Antibody Fv designs against Craterilacuibacter poly(3-hydroxybutyrate) depolymerase

The target, poly(3-hydroxybutyrate) depolymerase from Craterilacuibacter (possibly a single domain): MNEILVIRRHSLSRADAKQAAEAIAQALADEHALAYEWVDELVLHFMRSGVNGSLLLDEGQVTVRVRLGWLLIPFKSALEDAIHDYFDQHFSEH

The starting Fv, numbered sequentially along each chain: VH: EVKLEESGGGLVQPGGSMKLSCAASGFTFSDSFMNWVRQSPEKGLEWVAEILDKFVSNAIYYAESVKERFTILRDDSKSSVYLQMNSLRAEDTGIYYCSRIEPLGEGTDDDVEIVWGAGTTVTVSS VL: DIQMTQSPTSLSASVGETVTITCRTSENVGSLLTWYQQKQGKSPQVLVYNTDILEDGVPSRFSGSGSGTQYSLKINSLQPEDFGTYYCQHFYSYPRTFGGGTKLEIK

This is the structural model for those sequences.
Amino acid sequence: MNEILVIRRHSLSRADAKQAAEAIAQALADEHALAYEWVDELVLHFMRSGVNGSLLLDEGQVTVRVRLGWLLIPFKSALEDAIHDYFDQHFSEH
Amino acid sequence: EVKLEESGGGLVQPGGSMKLSCAASGFTFSDSFMNWVRQSPEKGLEWVAEILDKFVSNAIYYAESVKERFTILRDDSKSSVYLQMNSLRAEDTGIYYCSRIEPLGEGTDDDVEIVWGAGTTVTVSS
Amino acid sequence: DIQMTQSPTSLSASVGETVTITCRTSENVGSLLTWYQQKQGKSPQVLVYNTDILEDGVPSRFSGSGSGTQYSLKINSLQPEDFGTYYCQHFYSYPRTFGGGTKLEIK
Repeated sequence: MNEILVIRRHSLSRADAKQAAEAIAQALADEHALAYEWVDELVLHFMRSGVNGSLLLDEGQVTVRVRLGWLLIPFKSALEDAIHDYFDQHFSEH
Repeated sequence: EVKLEESGGGLVQPGGSMKLSCAASGFTFSDSFMNWVRQSPEKGLEWVAEILDKFVSNAIYYAESVKERFTILRDDSKSSVYLQMNSLRAEDTGIYYCSRIEPLGEGTDDDVEIVWGAGTTVTVSS
Repeated sequence: DIQMTQSPTSLSASVGETVTITCRTSENVGSLLTWYQQKQGKSPQVLVYNTDILEDGVPSRFSGSGSGTQYSLKINSLQPEDFGTYYCQHFYSYPRTFGGGTKLEIK
């Protein structure tokens, strides 16, 4: 409802997938001021008031989950589309 | 200690232009949604415009009554928001308030903080 | 645009009485509704946000309730300082529409 869930499968190595995932997180930081930090080798947490978000590296799969505070709900679709575009850009070349 | 101080109001003729300013202090301005709200005896409180923060690409929204005549702008380096008003009409007369909305909570709480300035008066009269 | 209809438009009540002001919305606003008090010559002050959450420093005689398209502000045991005009505003969508106001006069 107020949650964005993007799941992408891939054939990249763990190291290459991590590098691509961090490129997505960096793009979000640069373009949307959405800070991030790795909480362990597989989980990245997004940090900002009104947003609870994470990125999870699984075997052959990357999951981004973002919950939005109610003032940000009107922007859910646009942000979800941007996340899909970042995935397309960074996983399109493997 | 959060403060919003509007300025720039006054008397202007119909068809004229005016720029309002709102200087902010006491909070992280770059994380704030900034608003202009006006008040007149005939219409009461009327939301005018909002400019959001970089998280949502500084999205801007206007009330239909002011669209294409008013421009909201923010300057994070000066902790300020502005309202450029062009093609002013008598119905634009009122007290213009700057207000700040900050979404609070970490994605699970539906919470906000709302602060208003004291207002600046705009009179559009021949 | 979501239409916001406050009732009553004006209200007279005695100190010590309990009053209820209502705000009806043309669409479900998801409980994203704020109540303001405005005293003459001052900017609006938040009383209640998100339907029923009392702003810090607001006396507990104020309370909000509602859901969907109907919302209420209740003032128990009216005090002389409660006179003024009360407004509702939604934050569900754009424009962020206000109600027309309720003028409360104490007698």

All structures and binding outcomes here were predicted, and none were measured.

In design 1, VL Leu32→Tyr + VL Asn50→Trp was predicted to have a neutral influence on binding. Both new rings lay against target Trp70, as the old side chains had, and VL Tyr32 added a hydrogen bond to its backbone. Losses elsewhere, including the backbone hydrogen bond from VH Gly105 to target Gly50, may have offset this. The starting Fv remained the baseline.

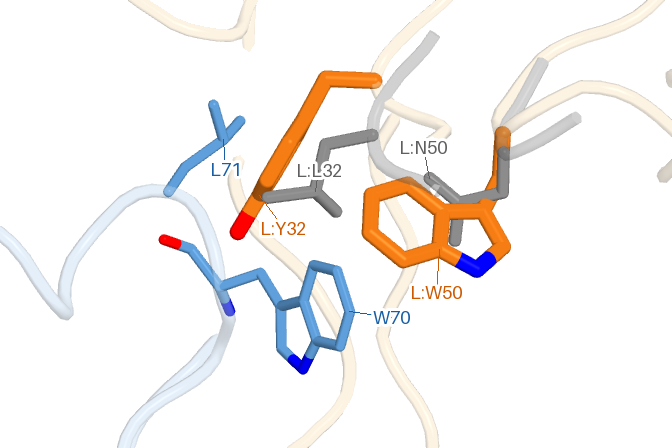
VL Leu32→Tyr + VL Asn50→Trp beside target Trp70 and Leu71, with old side chains gray, new ones orange and target residues blue. Only one of the repeated predictions is pictured each time, with dashes for its possible hydrogen bonds; the text goes by what most predictions agree on, which may be fewer bonds.

Design 2 made the changes VH Phe55→Trp + VH Asp110→Pro, and the predicted outcome was a decline in binding. In CDR-H2, VH Phe55 had nestled among target Leu34, Arg48, Val51, Leu68, Leu72 and Leu79, while VH Asp110 had touched target Trp70. The variant could not be placed reliably. Tryptophan may have overfilled the pocket, or proline may have distorted CDR-H3. Neither was kept.

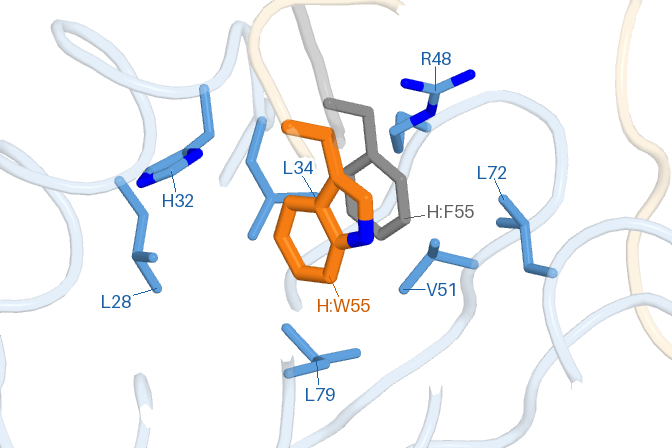
VH Phe55→Trp among target His32, Leu34, Arg48, Val51, Leu72 and Leu79.

For design 3, VH Pro103→Leu + VH Thr108→Val, the predicted change in binding was an increase. Within CDR-H3, VH Pro103 had touched target Leu71 and hydrogen-bonded through its backbone to target Ser49. Leucine lacked that bond in this model but spread across target Gly50, Leu71 and Leu72, a greasy surface suited to its longer reach. VH residue 108 only grazed target Arg67 in either form. The contacts pointed to leucine, though the changes were not separated. This became the baseline.

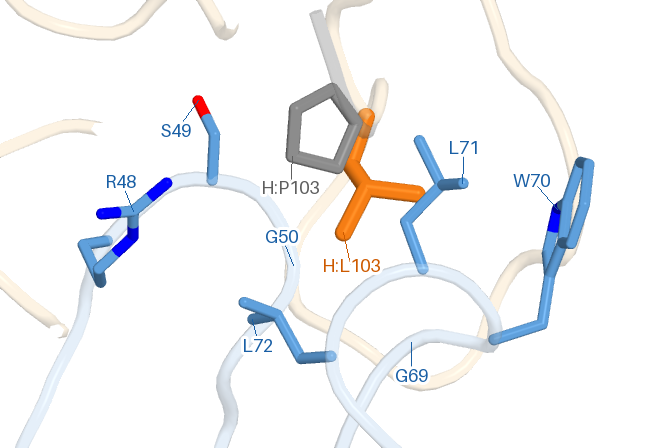
VH Pro103→Leu near target Ser49, Gly50, Leu71 and Leu72.

Versus the baseline, design 4, VH Phe33→Arg + VH Glu106→Asp, was predicted to be a far weaker binder. VH Phe33 in CDR-H1 had rested on target Leu72, and VH Glu106 on target Met47. No trustworthy arrangement of the complex emerged. A charge against a hydrophobic helix was a plausible cause, although the shorter acid could have contributed. The pair was dropped.

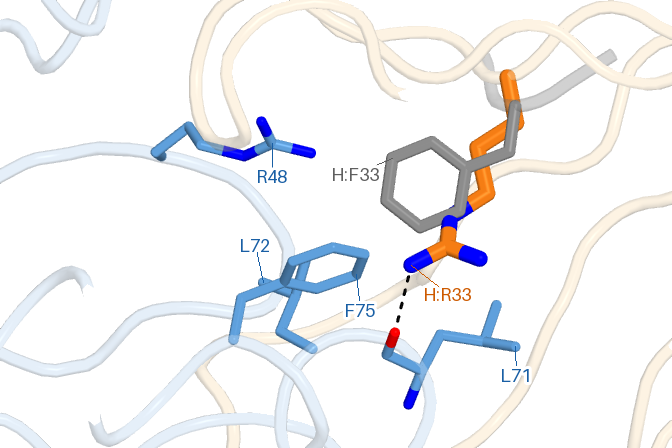
VH Phe33→Arg near target Arg48, Leu71, Leu72 and Phe75.

With design 5, VH Phe33→Trp + VL Tyr92→Trp, predicted binding moved upward. Where phenylalanine had reached only target Leu72, VH Trp33 covered target Leu71, Leu72 and Phe75, suggesting that a broader ring suited this helix face. VL Trp92 in CDR-L3 just brushed target Ile73 and Pro74, and VL Tyr49 and Asn50 gained contact with target Trp70. Both changes entered the baseline.

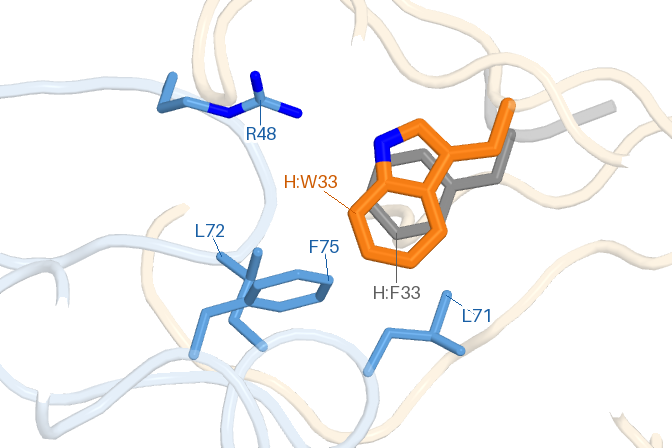
VH Phe33→Trp against target Leu71, Leu72 and Phe75.

In design 6, VH Asp53→Asn had a neutral influence on predicted binding. The salt bridge to target Arg48 dwindled to a faint contact, but VH Asp31 formed one in its place, which probably compensated. The baseline kept VH Asp53.

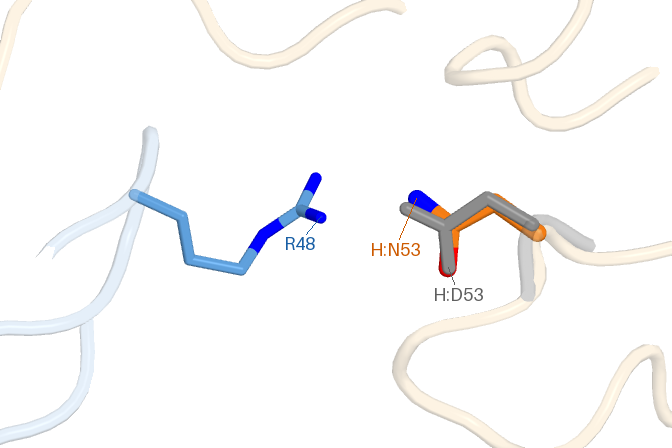
VH Asp53→Asn beside target Arg48.

Design 7 introduced VL Leu32→Met + VL Tyr94→Lys, and the predicted outcome was a decline. In CDR-L1, methionine held on to target Trp70 but traded target Pro74 for Leu71. Lysine lost the tyrosine's light touch on target Phe75, and VL Tyr49 left target Trp70. Thinner cover of the hydrophobic helix may have been the cost. The baseline stood.

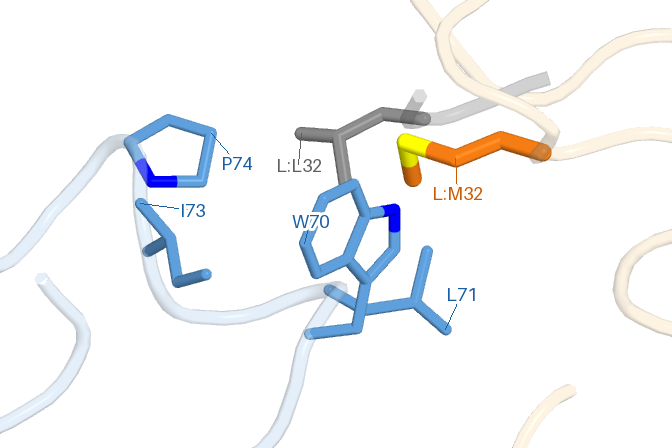
VL Leu32→Met near target Trp70, Leu71 and Pro74.

For design 8, VH Phe55→His, the predicted change in binding was a large decrease. Histidine hydrogen-bonded to target Glu31 and His32 but abandoned the pocket of target Leu34, Arg48, Val51, Leu72 and Leu79. Neighbouring VH Lys54 also lost its hold on target Asp30, Glu31 and His32. This lone change suggested that polar contacts at the rim could not replace a buried nonpolar ring. It was discarded.

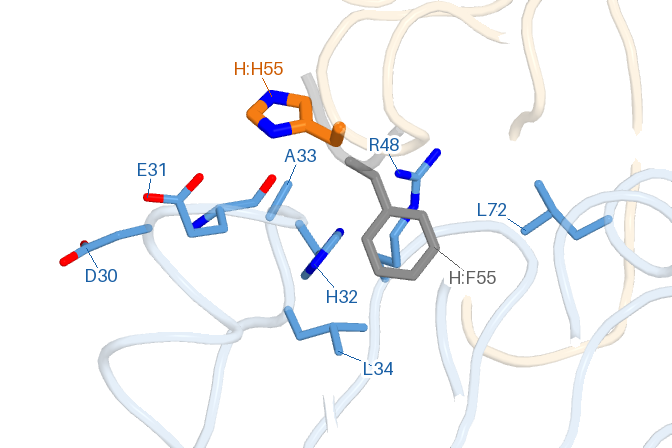
VH Phe55→His near target Glu31, His32, Ala33 and Leu34.

Against the baseline, design 9, VH Val56→Leu, was predicted to be a far stronger binder. Valine had only skimmed target Leu72, whereas leucine settled against target Phe75, and VH Val112 gained contact with target Leu71. The extra carbon probably let CDR-H2 fit the helix more snugly. This became the baseline.

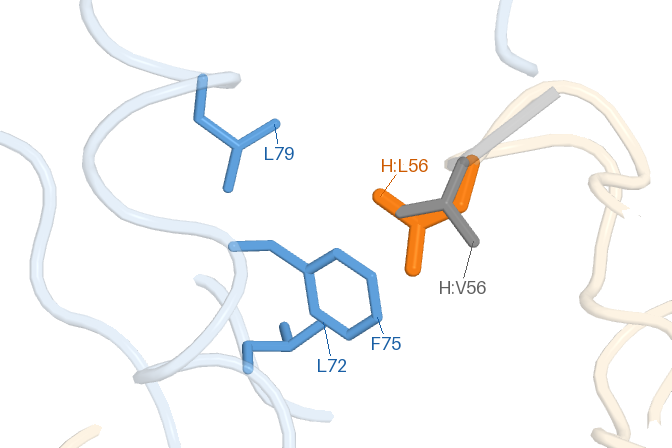
VH Val56→Leu near target Leu72, Phe75 and Leu79.

With design 10, VH Lys54→Tyr + VH Phe55→Arg, predicted binding moved sharply downward. Tyrosine lost the lysine's contacts with target Asp30 through Ala33, and arginine left the pocket, merely grazing target Leu71. The Fv shifted, breaking the salt bridge from VH Asp53 to target Arg48. A charged side chain probably suited the pocket poorly, though both changes removed contacts. Neither was carried forward.

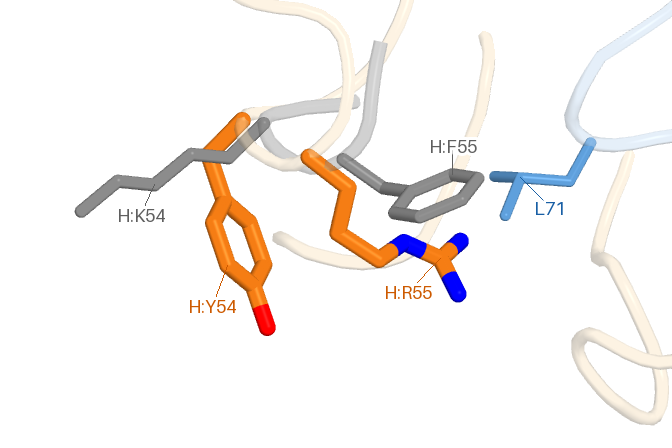
VH Lys54→Tyr + VH Phe55→Arg near target Leu71, with the old binder laid onto the new pose.

In design 11, VH Ile101→Tyr was predicted to disfavor binding. Both side chains made only glancing contact with target Leu71 from CDR-H3, so the contacts did not explain the decline. Isoleucine stayed.

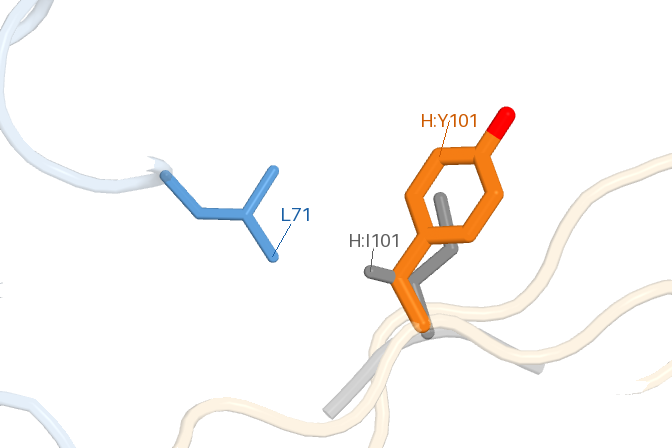
VH Ile101→Tyr beside target Leu71.

Design 12 restored two starting residues, VH Leu56→Val + VH Leu103→Pro, and the predicted outcome was a steep decline. Valine still reached target Phe75. Proline had backbone hydrogen bonds to target Ser49 and Gly50 but gave up the leucine's packing against target Gly50, Gly69 and Leu72. VL contacts with target Trp70 and Pro74 also thinned. The result agreed with the earlier gains, and both leucines stayed.

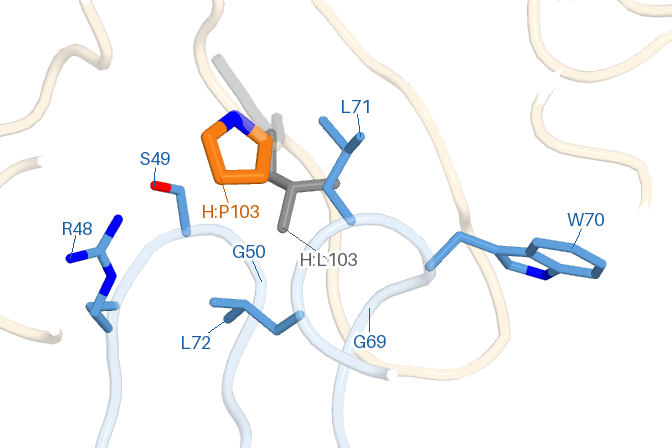
VH Leu103→Pro near target Ser49, Gly50, Gly69, Leu71 and Leu72.

For design 13, VH Leu52→Tyr + VH Val112→Phe, the predicted change in binding was a large decrease. Tyrosine still met target Phe75, while phenylalanine kept target Leu71 but lost Trp70. VH Trp33 came away from target Phe75, and VH Leu103 from target Gly50. One or both rings may have crowded their neighbours. The baseline was unchanged.

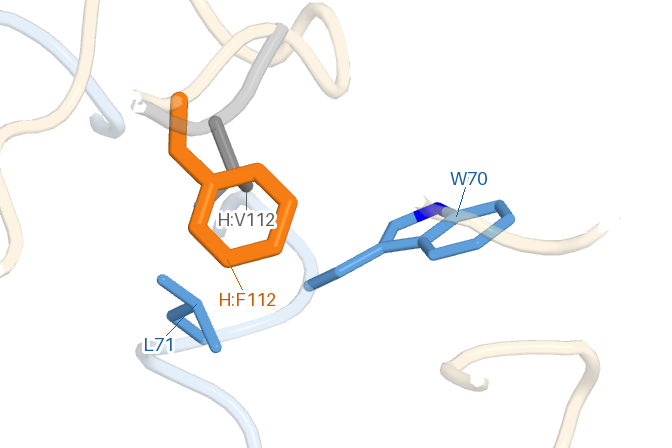
VH Val112→Phe beside target Trp70 and Leu71.

Compared with the baseline, design 14, VL Tyr49→Asn, was predicted to be about as good a binder. This framework position touched target Trp70 with either side chain, so a ring seemed unnecessary there. Gains elsewhere, including a backbone hydrogen bond from VH Gly107 to target Val51, brought no clear advantage. Tyrosine was retained.

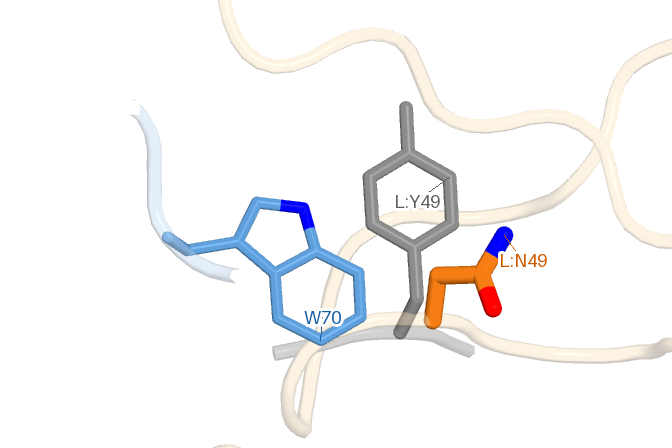
VL Tyr49→Asn beside target Trp70.

With design 15, VH Asp53→Asn on the newer baseline, predicted binding stayed about level. As in design 6, asparagine scarcely reached target Arg48, and VH Asp31 took over the salt bridge. The change was not adopted.

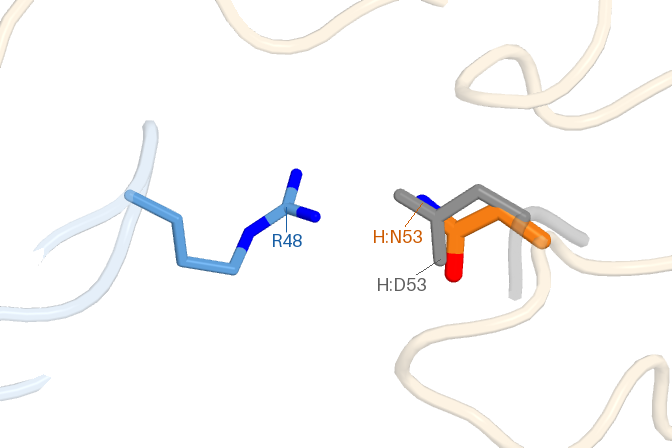
VH Asp53→Asn next to target Arg48.

In design 16, VH Gly105→Tyr + VL Leu32→Asn disfavored binding in the prediction. VH residue 105 lost its backbone hydrogen bond to target Gly50, perhaps because that close approach needed glycine's small size or flexibility. Asparagine hydrogen-bonded to the backbone of target Trp70 but lost target Pro74. New contacts from VH Asp110 and VL Trp92 apparently did not make up the difference, and the baseline held.

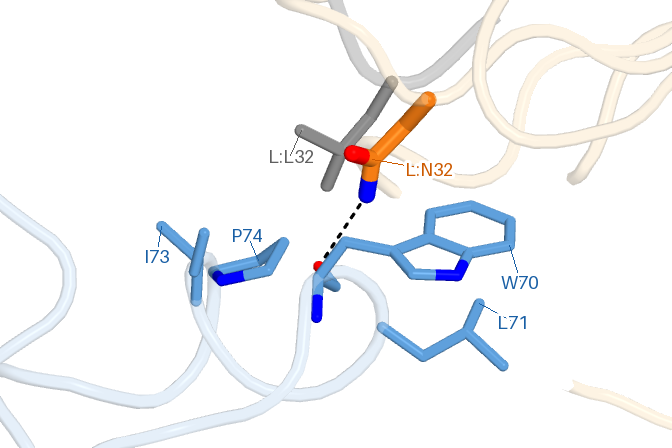
VL Leu32→Asn near target Trp70 and Pro74.

Design 17 made the changes VL Tyr49→Leu + VL Trp92→Phe, and the predicted outcome was essentially no change. Leucine kept the contact with target Trp70, although VL Phe91 lost its own, and the smaller ring at VL 92 loosened against target Pro74. Both positions appeared tolerant, and the baseline remained.

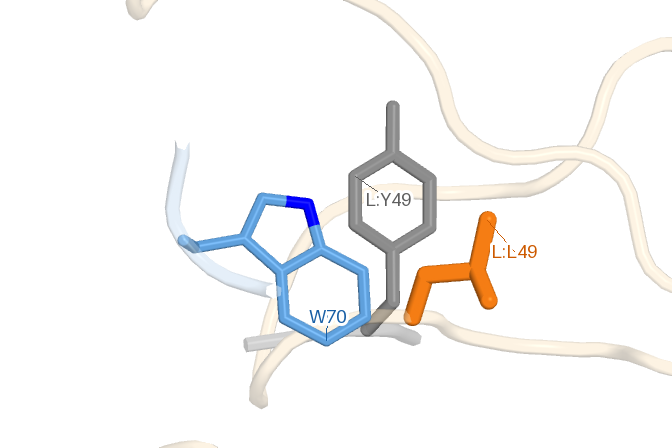
VL Tyr49→Leu beside target Trp70.

For design 18, VL Leu32→Ile + VL Arg96→Val, the predicted change in binding was a large decrease. Isoleucine no longer held target Trp70 or Pro74, and valine lost the arginine's slight contact with target Phe75. The Fv moved, costing VH Phe55 a backbone hydrogen bond to target His32. Either change could have unsettled the fit, and neither was kept.

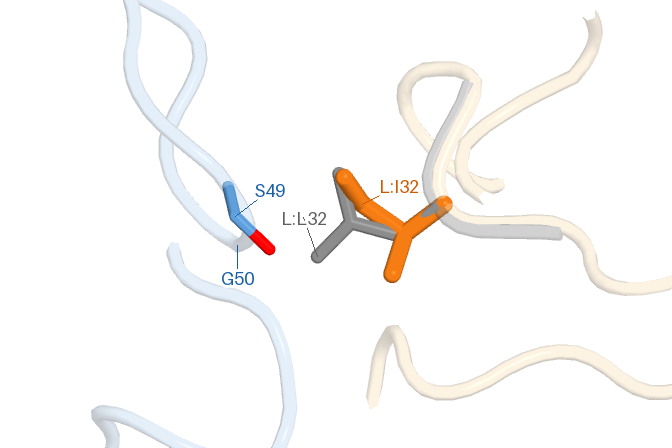
VL Leu32→Ile with target Ser49 and Gly50, the old binder laid onto the new pose.

The best overall was design 9, which carried VH Phe33→Trp + VH Val56→Leu + VH Pro103→Leu + VH Thr108→Val + VL Tyr92→Trp. It had a confidently modelled interface and was predicted to bind far better than the starting Fv.

Its sequence: VH: EVKLEESGGGLVQPGGSMKLSCAASGFTFSDSWMNWVRQSPEKGLEWVAEILDKFLSNAIYYAESVKERFTILRDDSKSSVYLQMNSLRAEDTGIYYCSRIELLGEGVDDDVEIVWGAGTTVTVSS VL: DIQMTQSPTSLSASVGETVTITCRTSENVGSLLTWYQQKQGKSPQVLVYNTDILEDGVPSRFSGSGSGTQYSLKINSLQPEDFGTYYCQHFWSYPRTFGGGTKLEIK

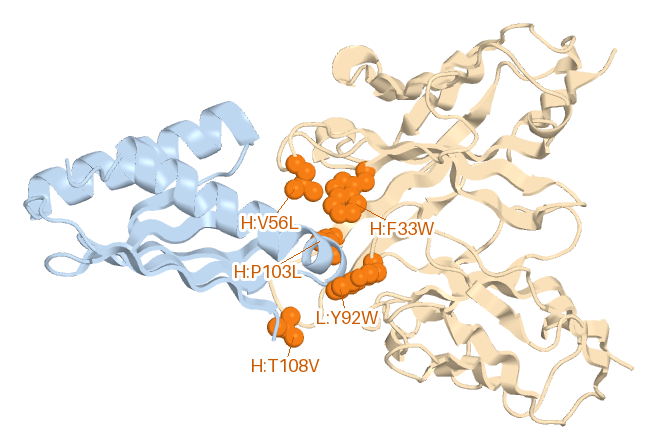
The final complex, with the target pale blue, the binder pale orange and side chains that differ from the start as orange spheres.

The predictions favored close hydrophobic cover of the target helix from Trp70 to Phe75: a broad ring at VH 33, leucines at VH 56 and 103, and aliphatic residues at VH 52 and 112. Of the gains, only VH Leu56 was tested alone. They also favored phenylalanine at VH 55, in the pocket around target Leu34, Val51, Leu72 and Leu79, since every design replacing it fared worse. Around that core, the best design used VH Lys54 at target Asp30, VH Gly105 at target Gly50 and an aspartate at target Arg48, a role either VH Asp53 or Asp31 could fill. VL Leu32 covered target Trp70 and Pro74, with tyrosine tolerated in one paired change, and VL 49 and 92 allowed some variety.

The predictions argued against histidine at VH 55 and tyrosine at VH 101. With less certainty, because the changes came in pairs, they disfavored charge at VH 33 or 55, added bulk at VH 52, 55, 105 or 112, and giving up hydrophobic packing for extra hydrogen bonds.